Nanobody side chains at a surface of 8-oxo-dGTP diphosphatase

This site on 8-oxo-dGTP diphosphatase mixes hydrophobic side chains with acidic ones and exposed loop backbone. A binder has to cover the greasy parts while leaving each polar group either a partner or access to water.

Target sequence: MKKINVVAAIIQCGEEILCVRRGPSKFNYISERYEFPGGKIEVDETKDNAIIREIKEELHLDIHGPTYFNTVDHQYPDFQITMHSFICLIDHKNITLTEHIDQQWLKIDELNNLDWAAADIPIVQKLQAEYIKG

Starting nanobody: DVQLVESGGGLVQPGGSLRLSCAASGFTFSDYIMGWFRQAPGKEREFIGAINWNGGSTFYAVSEKGRFTISRDNSKNTLYLQMNSLRPEDTAVYYCAALGRIVLNLSAAPYWGQGTLVTVSS

Structure prediction before any mutation:
Amino acid sequence: MKKINVVAAIIQCGEEILCVRRGPSKFNYISERYEFPGGKIEVDETKDNAIIREIKEELHLDIHGPTYFNTVDHQYPDFQITMHSFICLIDHKNITLTEHIDQQWLKIDELNNLDWAAADIPIVQKLQAEYIKG
Amino acid sequence: DVQLVESGGGLVQPGGSLRLSCAASGFTFSDYIMGWFRQAPGKEREFIGAINWNGGSTFYAVSEKGRFTISRDNSKNTLYLQMNSLRPEDTAVYYCAALGRIVLNLSAAPYWGQGTLVTVSS
Repeated sequence: MKKINVVAAIIQCGEEILCVRRGPSKFNYISERYEFPGGKIEVDETKDNAIIREIKEELHLDIHGPTYFNTVDHQYPDFQITMHSFICLIDHKNITLTEHIDQQWLKIDELNNLDWAAADIPIVQKLQAEYIKG
Repeated sequence: DVQLVESGGGLVQPGGSLRLSCAASGFTFSDYIMGWFRQAPGKEREFIGAINWNGGSTFYAVSEKGRFTISRDNSKNTLYLQMNSLRPEDTAVYYCAALGRIVLNLSAAPYWGQGTLVTVSS
């Protein structure tokens, strides 16, 4: 079973969180689903550097000081994913999608409006739990 | 008991600078996103900006970009606001606030300071 190790960014501008939609994929369970942007960690790359690099590549966005949020282990039919998520505050929404087919900026209580990839659902749930606490 | 105590306010001439401090006690400061607000006479309270719990990222309201800088020192449980190029319109009571654990929540801040007055006048 193939195992992949990825980073994902929870990018906040004000009280809104960036959600991006994947393009078509041969794996129907992630095809055109919403996710948090990110990607694979490269050889000898720290997780912090990986997420900064991926966000620059995928969104043309410079982020600083990403802060670890949680790790999700999820088994898809064709591969296993370990996803390390990071939170980052920004103060503008000027991004360019280079790989994704849609973007939405949503408040925490609106996140359930989207069809999330399964591995991203635990991140959504933890964000909502923390929001209710605070 | 939770306390947020602002200091560093006062009278300053237009074009001047001030650094405000907010000393925190009674809670785990490093667990909270912290922020600054201000309230001018006769106006609603206005959000200035926020900083995440480890100080790594910030969010500023559009109107205050470029002149104000938020920072924090978790070893001293202290939040800071550096204000430059001050204008008479910046005259207000400035408040620090805890804005939620981990996730920014501007609508339900649990802890507030009593405020420090900044007056910008020639």

All structures and binding effects here are computed, and would need testing at the bench. Numbering is sequential along each chain, not by an antibody scheme. Swaps are always in the binder, and each variant is made from and compared with the reference, the best design so far.

The first variant is Gly100Ile/Leu106Asp, in CDR3. Gly100 grazes target Gly134, while Leu106 rests against target Glu15 and hydrogen-bonds to it through its backbone. With these swaps, the predicted verdict is a large impairment. No reliable pose emerges. An aspartate beside Glu15 may be repelled, or isoleucine may not fit where glycine did.

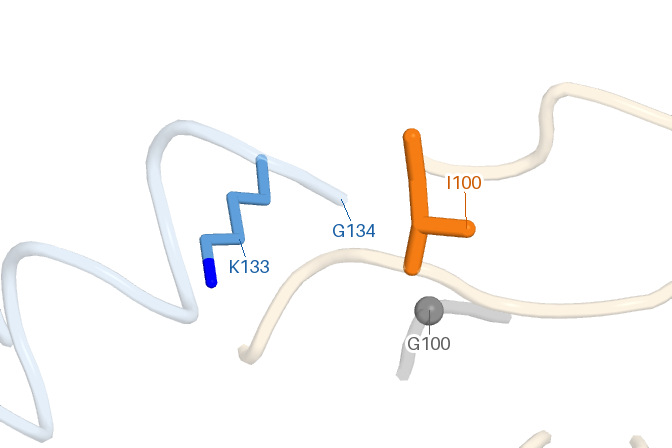
Gly100Ile laid onto the reference pose near target Lys133 and Gly134, with the old side chain gray, the new one orange and target residues blue. These views use one predicted model apiece and draw its polar contacts as dashes; a bond that most other predictions lack is treated as absent in the text.

Asn52Met/Ser107Thr spans CDR2 and CDR3. Asn52 hydrogen-bonds to target Thr67 and touches Leu89; Ser107 only brushes target Glu15 and Tyr131. Modelling suggests essentially unchanged binding, and the reference stays. Met52 lies against target Thr67, Ile87 and Leu89, and Thr107 hydrogen-bonds to Glu15, but binder Trp53 leaves Ile87. These gains may simply offset the lost packing and the lost Asn52 bond.

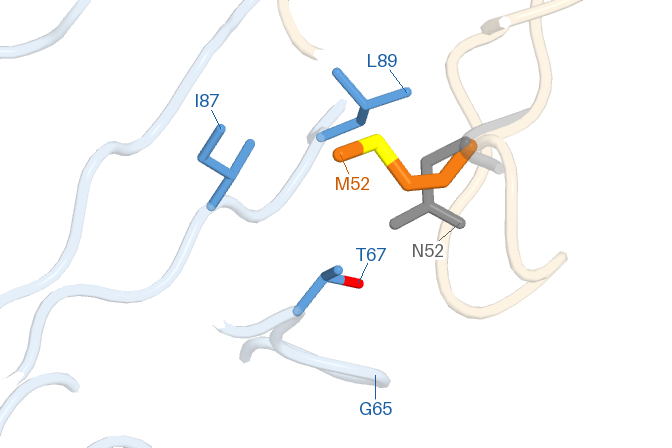
Asn52Met with target Gly65, Thr67, Ile87 and Leu89.

Ser57Trp/Arg101Tyr replaces a CDR2 serine that hydrogen-bonds to the backbone of target Leu89, and a CDR3 arginine that just reaches target Glu130. The computed effect is strongly detrimental. The complex cannot be placed with confidence. Tryptophan may be too bulky for a spot so close to the target backbone, though losing the arginine could also matter.

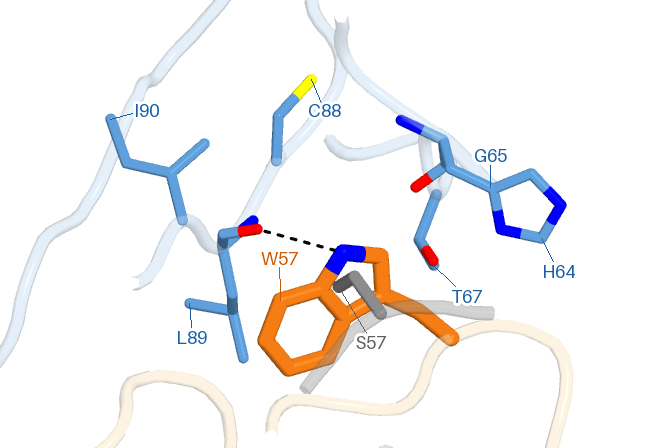
Ser57Trp with target His64, Gly65 and Leu89.

Gly100Thr/Val103His alters the glycine near target Gly134 and a valine seated against target Ile108 and Leu127, both in helices. Checked in silico, it looks like a major downgrade. There is no dependable pose to inspect. Histidine plausibly suits that aliphatic patch poorly, and a branched residue at 100 may distort the loop.

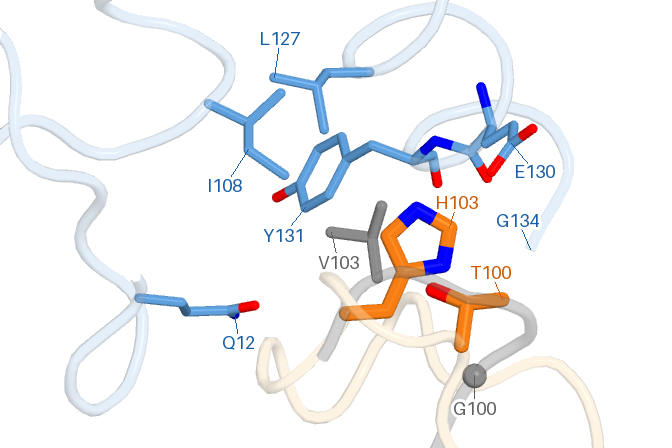
Gly100Thr/Val103His with target Ile108, Leu127 and Gly134.

In Phe59Leu/Leu106Ile, the original CDR2 phenylalanine covers target loop residues Cys13, Gly14 and Asp91, and Leu106 sits on target Glu15. The pair is predicted to weaken affinity sharply. No convincing complex forms in the model. Both swaps preserve hydrophobicity, so shape probably matters, whether the flat ring at 59 or the branching at 106.

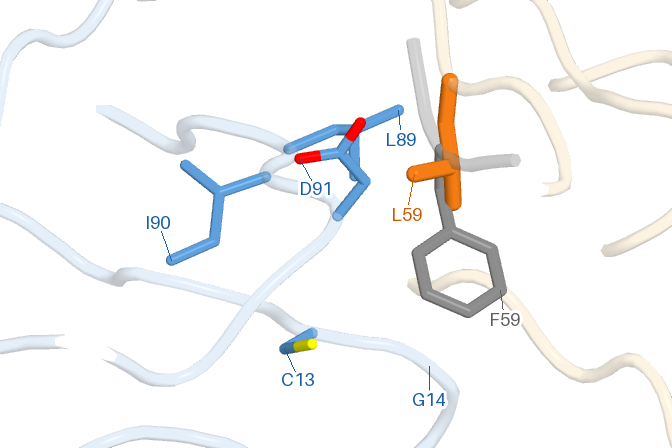
Phe59Leu with target Cys13, Gly14 and Asp91.

Ile102Tyr/Asn105Phe puts two rings into CDR3, where Ile102 meets target Phe69 and Glu130, and Asn105 leans on target Tyr131. The computed call is that binding is far down. The pose is uncertain. Although aromatic partners are nearby, one or both rings may need more room than the interface offers.

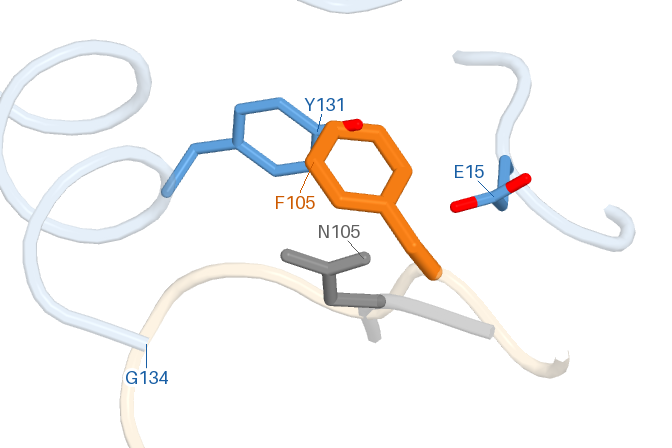
Asn105Phe laid onto the reference pose, with target Glu15, Tyr131 and Gly134.

Thr58Gln/Phe59Tyr changes neighbours in CDR2. Thr58 skims target Leu89 and Ile90, and Phe59 covers target Cys13, Gly14 and Asp91. With both introduced, the predicted verdict is improvement, and this becomes the reference. The new residues touch the same partners as the old, so their contacts do not explain the gain. Tyrosine keeps the ring and adds a hydroxyl that may suit this polar edge, but neither swap can be credited alone.

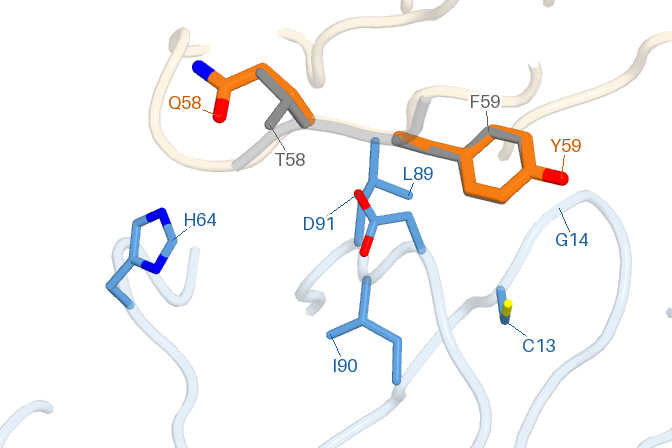
Thr58Gln/Phe59Tyr with target Cys13, Gly14, Leu89, Ile90 and Asp91.

Val103Leu/Leu106Arg enlarges the valine on target Ile108 and gives a positive charge to the position on target Glu15. The calculation suggests much poorer binding. It yields no trustworthy pose, and so no evidence for a salt bridge to Glu15. The loop may depend on a close fit that either larger residue upsets.

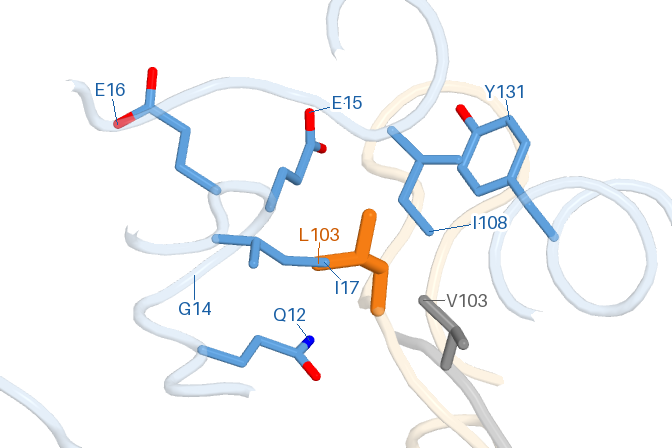
Val103Leu with target Gln12, Glu15, Ile108 and Tyr131.

Next comes Arg101Gly/Leu104Met. In the current reference, Arg101 forms a salt bridge with target Glu130 while lying near the like charge of Lys133, and Leu104 touches target Gly14. The expected effect is severely detrimental. The binding geometry is unresolved. Glycine removes the bridge and may loosen the loop, outweighing any relief from repulsion; methionine could contribute too.

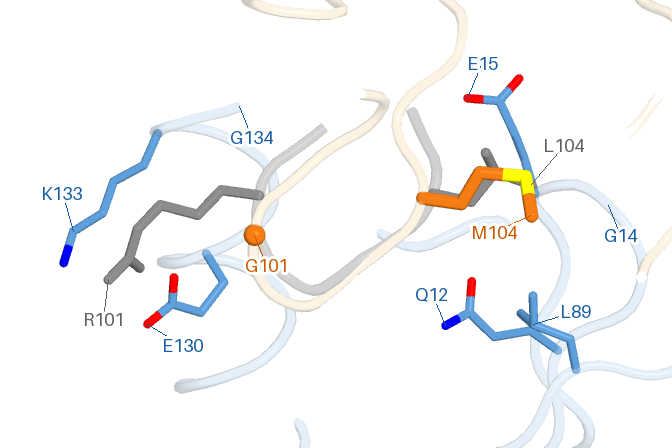
Arg101Gly/Leu104Met with target Gly14, Glu130 and Lys133.

Trp53Gln/Pro110Leu replaces a CDR2 tryptophan lying on target strand residues Thr67 and Ile87, and a CDR3 proline with no steady target contact. In silico this looks like a large upgrade, and it becomes the reference, with Gln58 and Tyr59 retained. Gln53 only grazes Thr67, while Leu110 reaches target Gly134. Binder Asn52 and Asn54 move their hydrogen bonds from Thr67 to the backbone of target Gly65. Removing the big ring may let CDR2 settle differently, and leucine may add useful packing, but their shares cannot be separated.

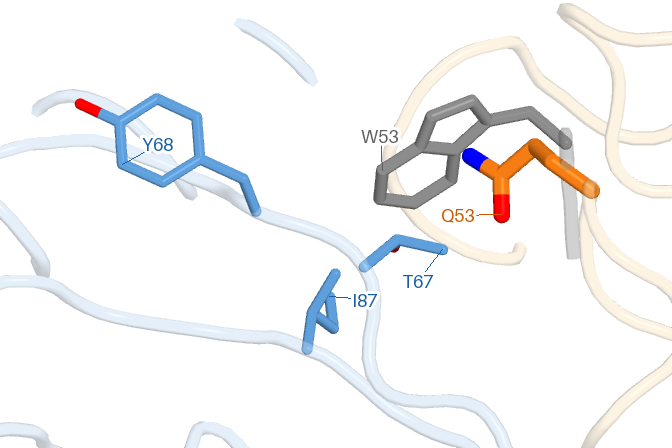
Trp53Gln with target Thr67, Tyr68 and Ile87.

Asn54Gln/Leu104His involves two links to target loops. Asn54 bonds to the backbone of target Gly65; Leu104 now touches target Gly14 and Leu89 and bonds through its own backbone to target Gln12. The swaps are predicted to weaken affinity greatly. No credible pose results. Glutamine's extra carbon could misplace the amide, and histidine may be a poor substitute for leucine's nonpolar surface.

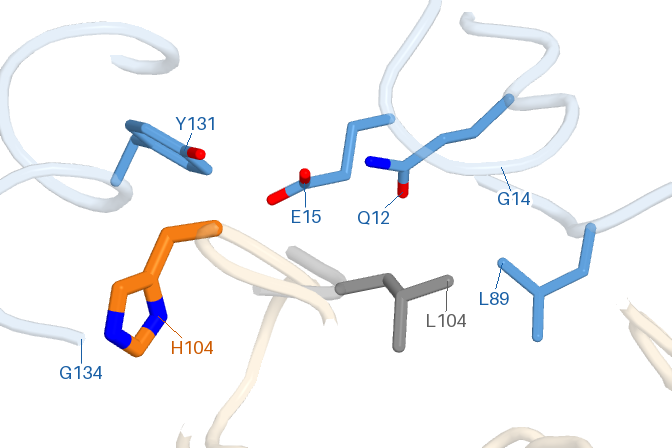
Leu104His laid onto the reference pose, with target Gln12, Gly14 and Leu89.

Gln58Thr/Tyr59Phe restores two starting residues. Gln58 lightly touches target Leu89, Ile90 and Asp91, and Tyr59 covers target Cys13, Gly14 and Asp91. The modelled call is that binding is down. The partners again stay the same, leaving the cause unclear, but the preference for Gln58 with Tyr59 holds in this background too, and both are kept.

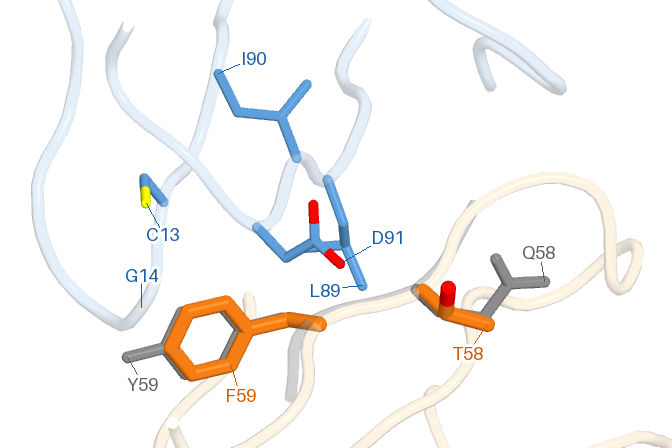
Gln58Thr/Tyr59Phe with target Cys13, Gly14, Leu89 and Asp91.

Ser57Asp/Ile102Val changes the serine bonded to the backbone of target Leu89 and shortens the isoleucine on target Phe69 and Glu130. With these in place, the predicted verdict is heavy impairment. Asp57 nevertheless bonds to the backbone of target His64, Gly65 and Leu89, and Val102 keeps both partners, while binder Asn52 loses Leu89. Stripping water from a carboxylate may cost more than the new bonds repay, and valine may fill its space less well.

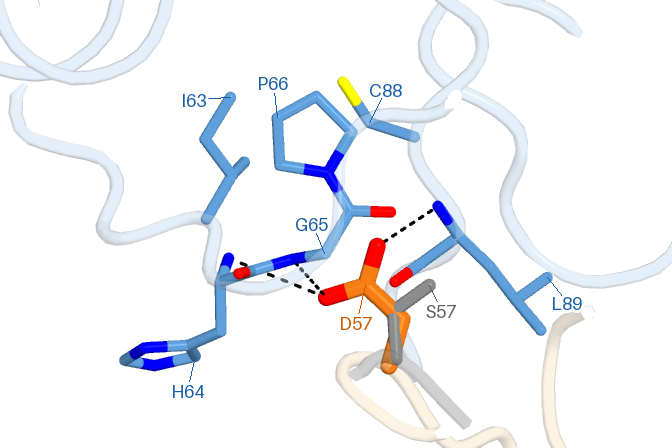
Ser57Asp with target His64, Gly65 and Leu89.

Tyr59Met/Ser107His exchanges the ring over target Cys13, Gly14 and Asp91, and the serine at the fringe of target Glu15 and Tyr131. Modelling suggests far poorer binding. Met59 trades Asp91 for target Leu89, His107 touches and hydrogen-bonds to Glu15, and binder Leu104 comes off Gly14. The added bond apparently cannot make up for what is lost, perhaps the ring's broad coverage.

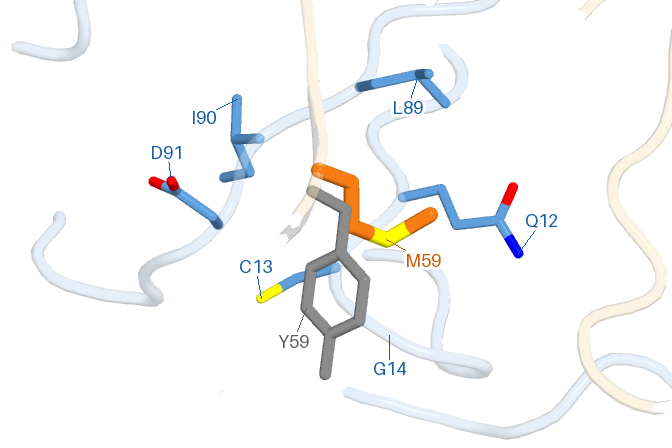
Tyr59Met with target Cys13, Gly14, Leu89 and Asp91.

In Ala50Met/Leu104Glu, the CDR2 alanine scarcely reaches target Leu89, and the leucine engages target Gln12, Gly14 and Leu89. The computed effect is very unfavorable. The pose shifts: Met50 takes over Gly14 and Leu89, while Glu104 lies on target Tyr131, near the like charge of target Asp109. Binder Ile102 loses its packing and binder Asn105 its bond to the Tyr131 backbone. Crowding by methionine and the new charge are both plausible causes.

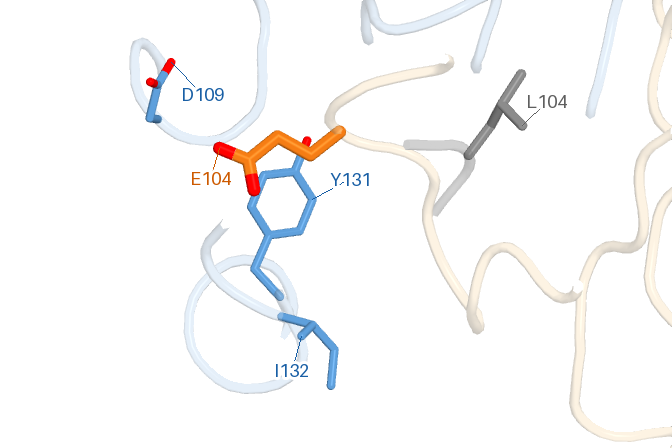
Leu104Glu with target Asp109, Tyr131 and Ile132, the reference binder laid onto the variant's pose.

Asn54Lys/Ile102Ser replaces the amide bonded to target Gly65 and the isoleucine against target Phe69 and Glu130. Checked computationally, it looks like a steep downgrade. Lys54 only brushes target Asp48, Pro66 and Thr67, Ser102 keeps Phe69 alone, and binder Asn52 slips off target Leu89. The lost hydrogen bond and reduced nonpolar contact could each be responsible.

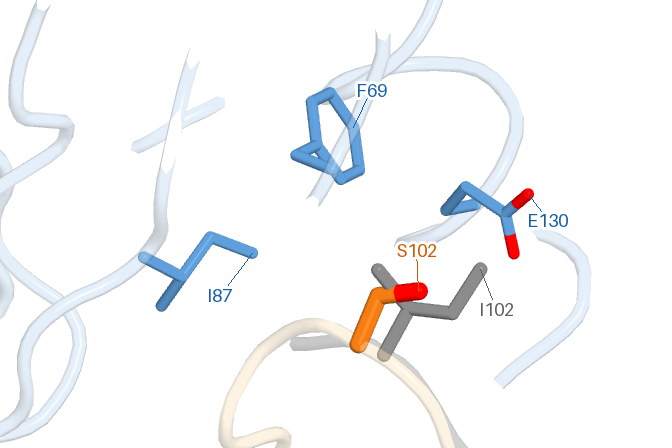
Ile102Ser with target Phe69, Ile87 and Glu130.

Tyr59Thr/Val103Glu alters the ring on target Cys13, Gly14 and Asp91 and the valine on target Ile108. The pair is expected to weaken affinity drastically. The model finds no secure pose. Threonine probably cannot span the ring's footprint, and glutamate would bring charge to a hydrophobic patch.

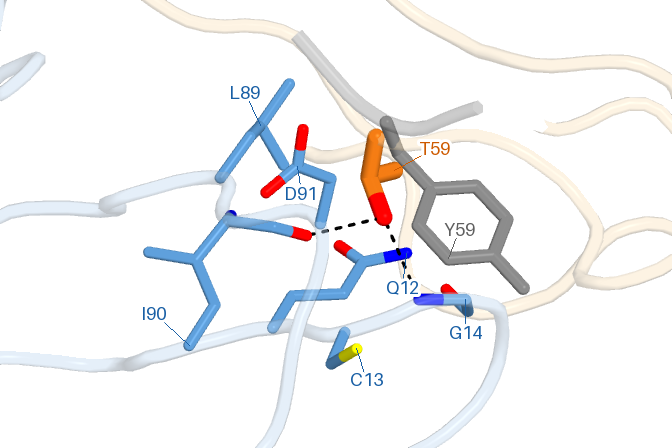
Tyr59Thr with target Cys13, Gly14 and Asp91.

The best design overall carries Trp53Gln/Thr58Gln/Phe59Tyr/Pro110Leu. It has a confidently modelled interface and is predicted to bind far better than the start.

Final sequence: DVQLVESGGGLVQPGGSLRLSCAASGFTFSDYIMGWFRQAPGKEREFIGAINQNGGSQYYAVSEKGRFTISRDNSKNTLYLQMNSLRPEDTAVYYCAALGRIVLNLSAALYWGQGTLVTVSS

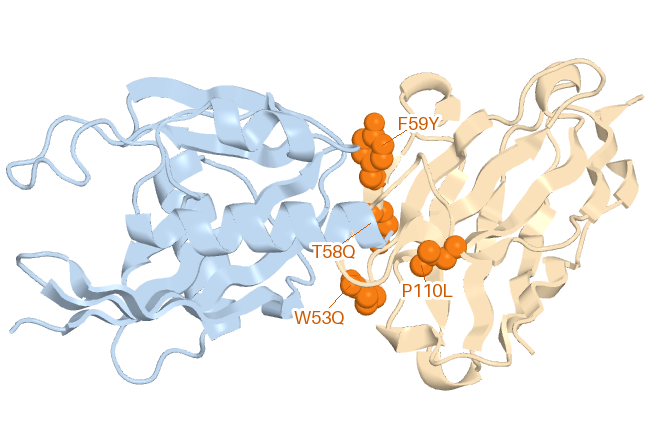
The final complex, with the target pale blue, the binder pale orange and side chains that differ from the start as orange spheres.

In CDR2, the predictions favor small, neutral hydrogen-bonding residues facing target backbone: Asn52 and Asn54 at target Gly65, and Ser57 at target Leu89, although Met52 is tolerated alongside Thr107. They favor a ring at 59 over target Cys13, Gly14 and Asp91, preferably tyrosine paired with Gln58. Binder framework residue Lys65 also holds Asp91, but is never varied.

In CDR3, they favor closely fitted aliphatic residues: Ile102 on target Phe69 and Glu130, Val103 on target Ile108, Leu104 on target Gly14 and Leu89, and Leu106 on target Glu15, with Asn105 bonding to the backbone of target Tyr131. The largest predicted gain comes from Gln53 together with Leu110, which reaches target Gly134.

Because every swap comes in a pair, advice on single positions is inference. With that limit, the predictions argue against branched residues in place of Gly100, losing Arg101 or the ring at 59, longer side chains at 54, bulk or charge at 57, and charged or reshaped side chains from 102 to 106, even where the swap looks conservative.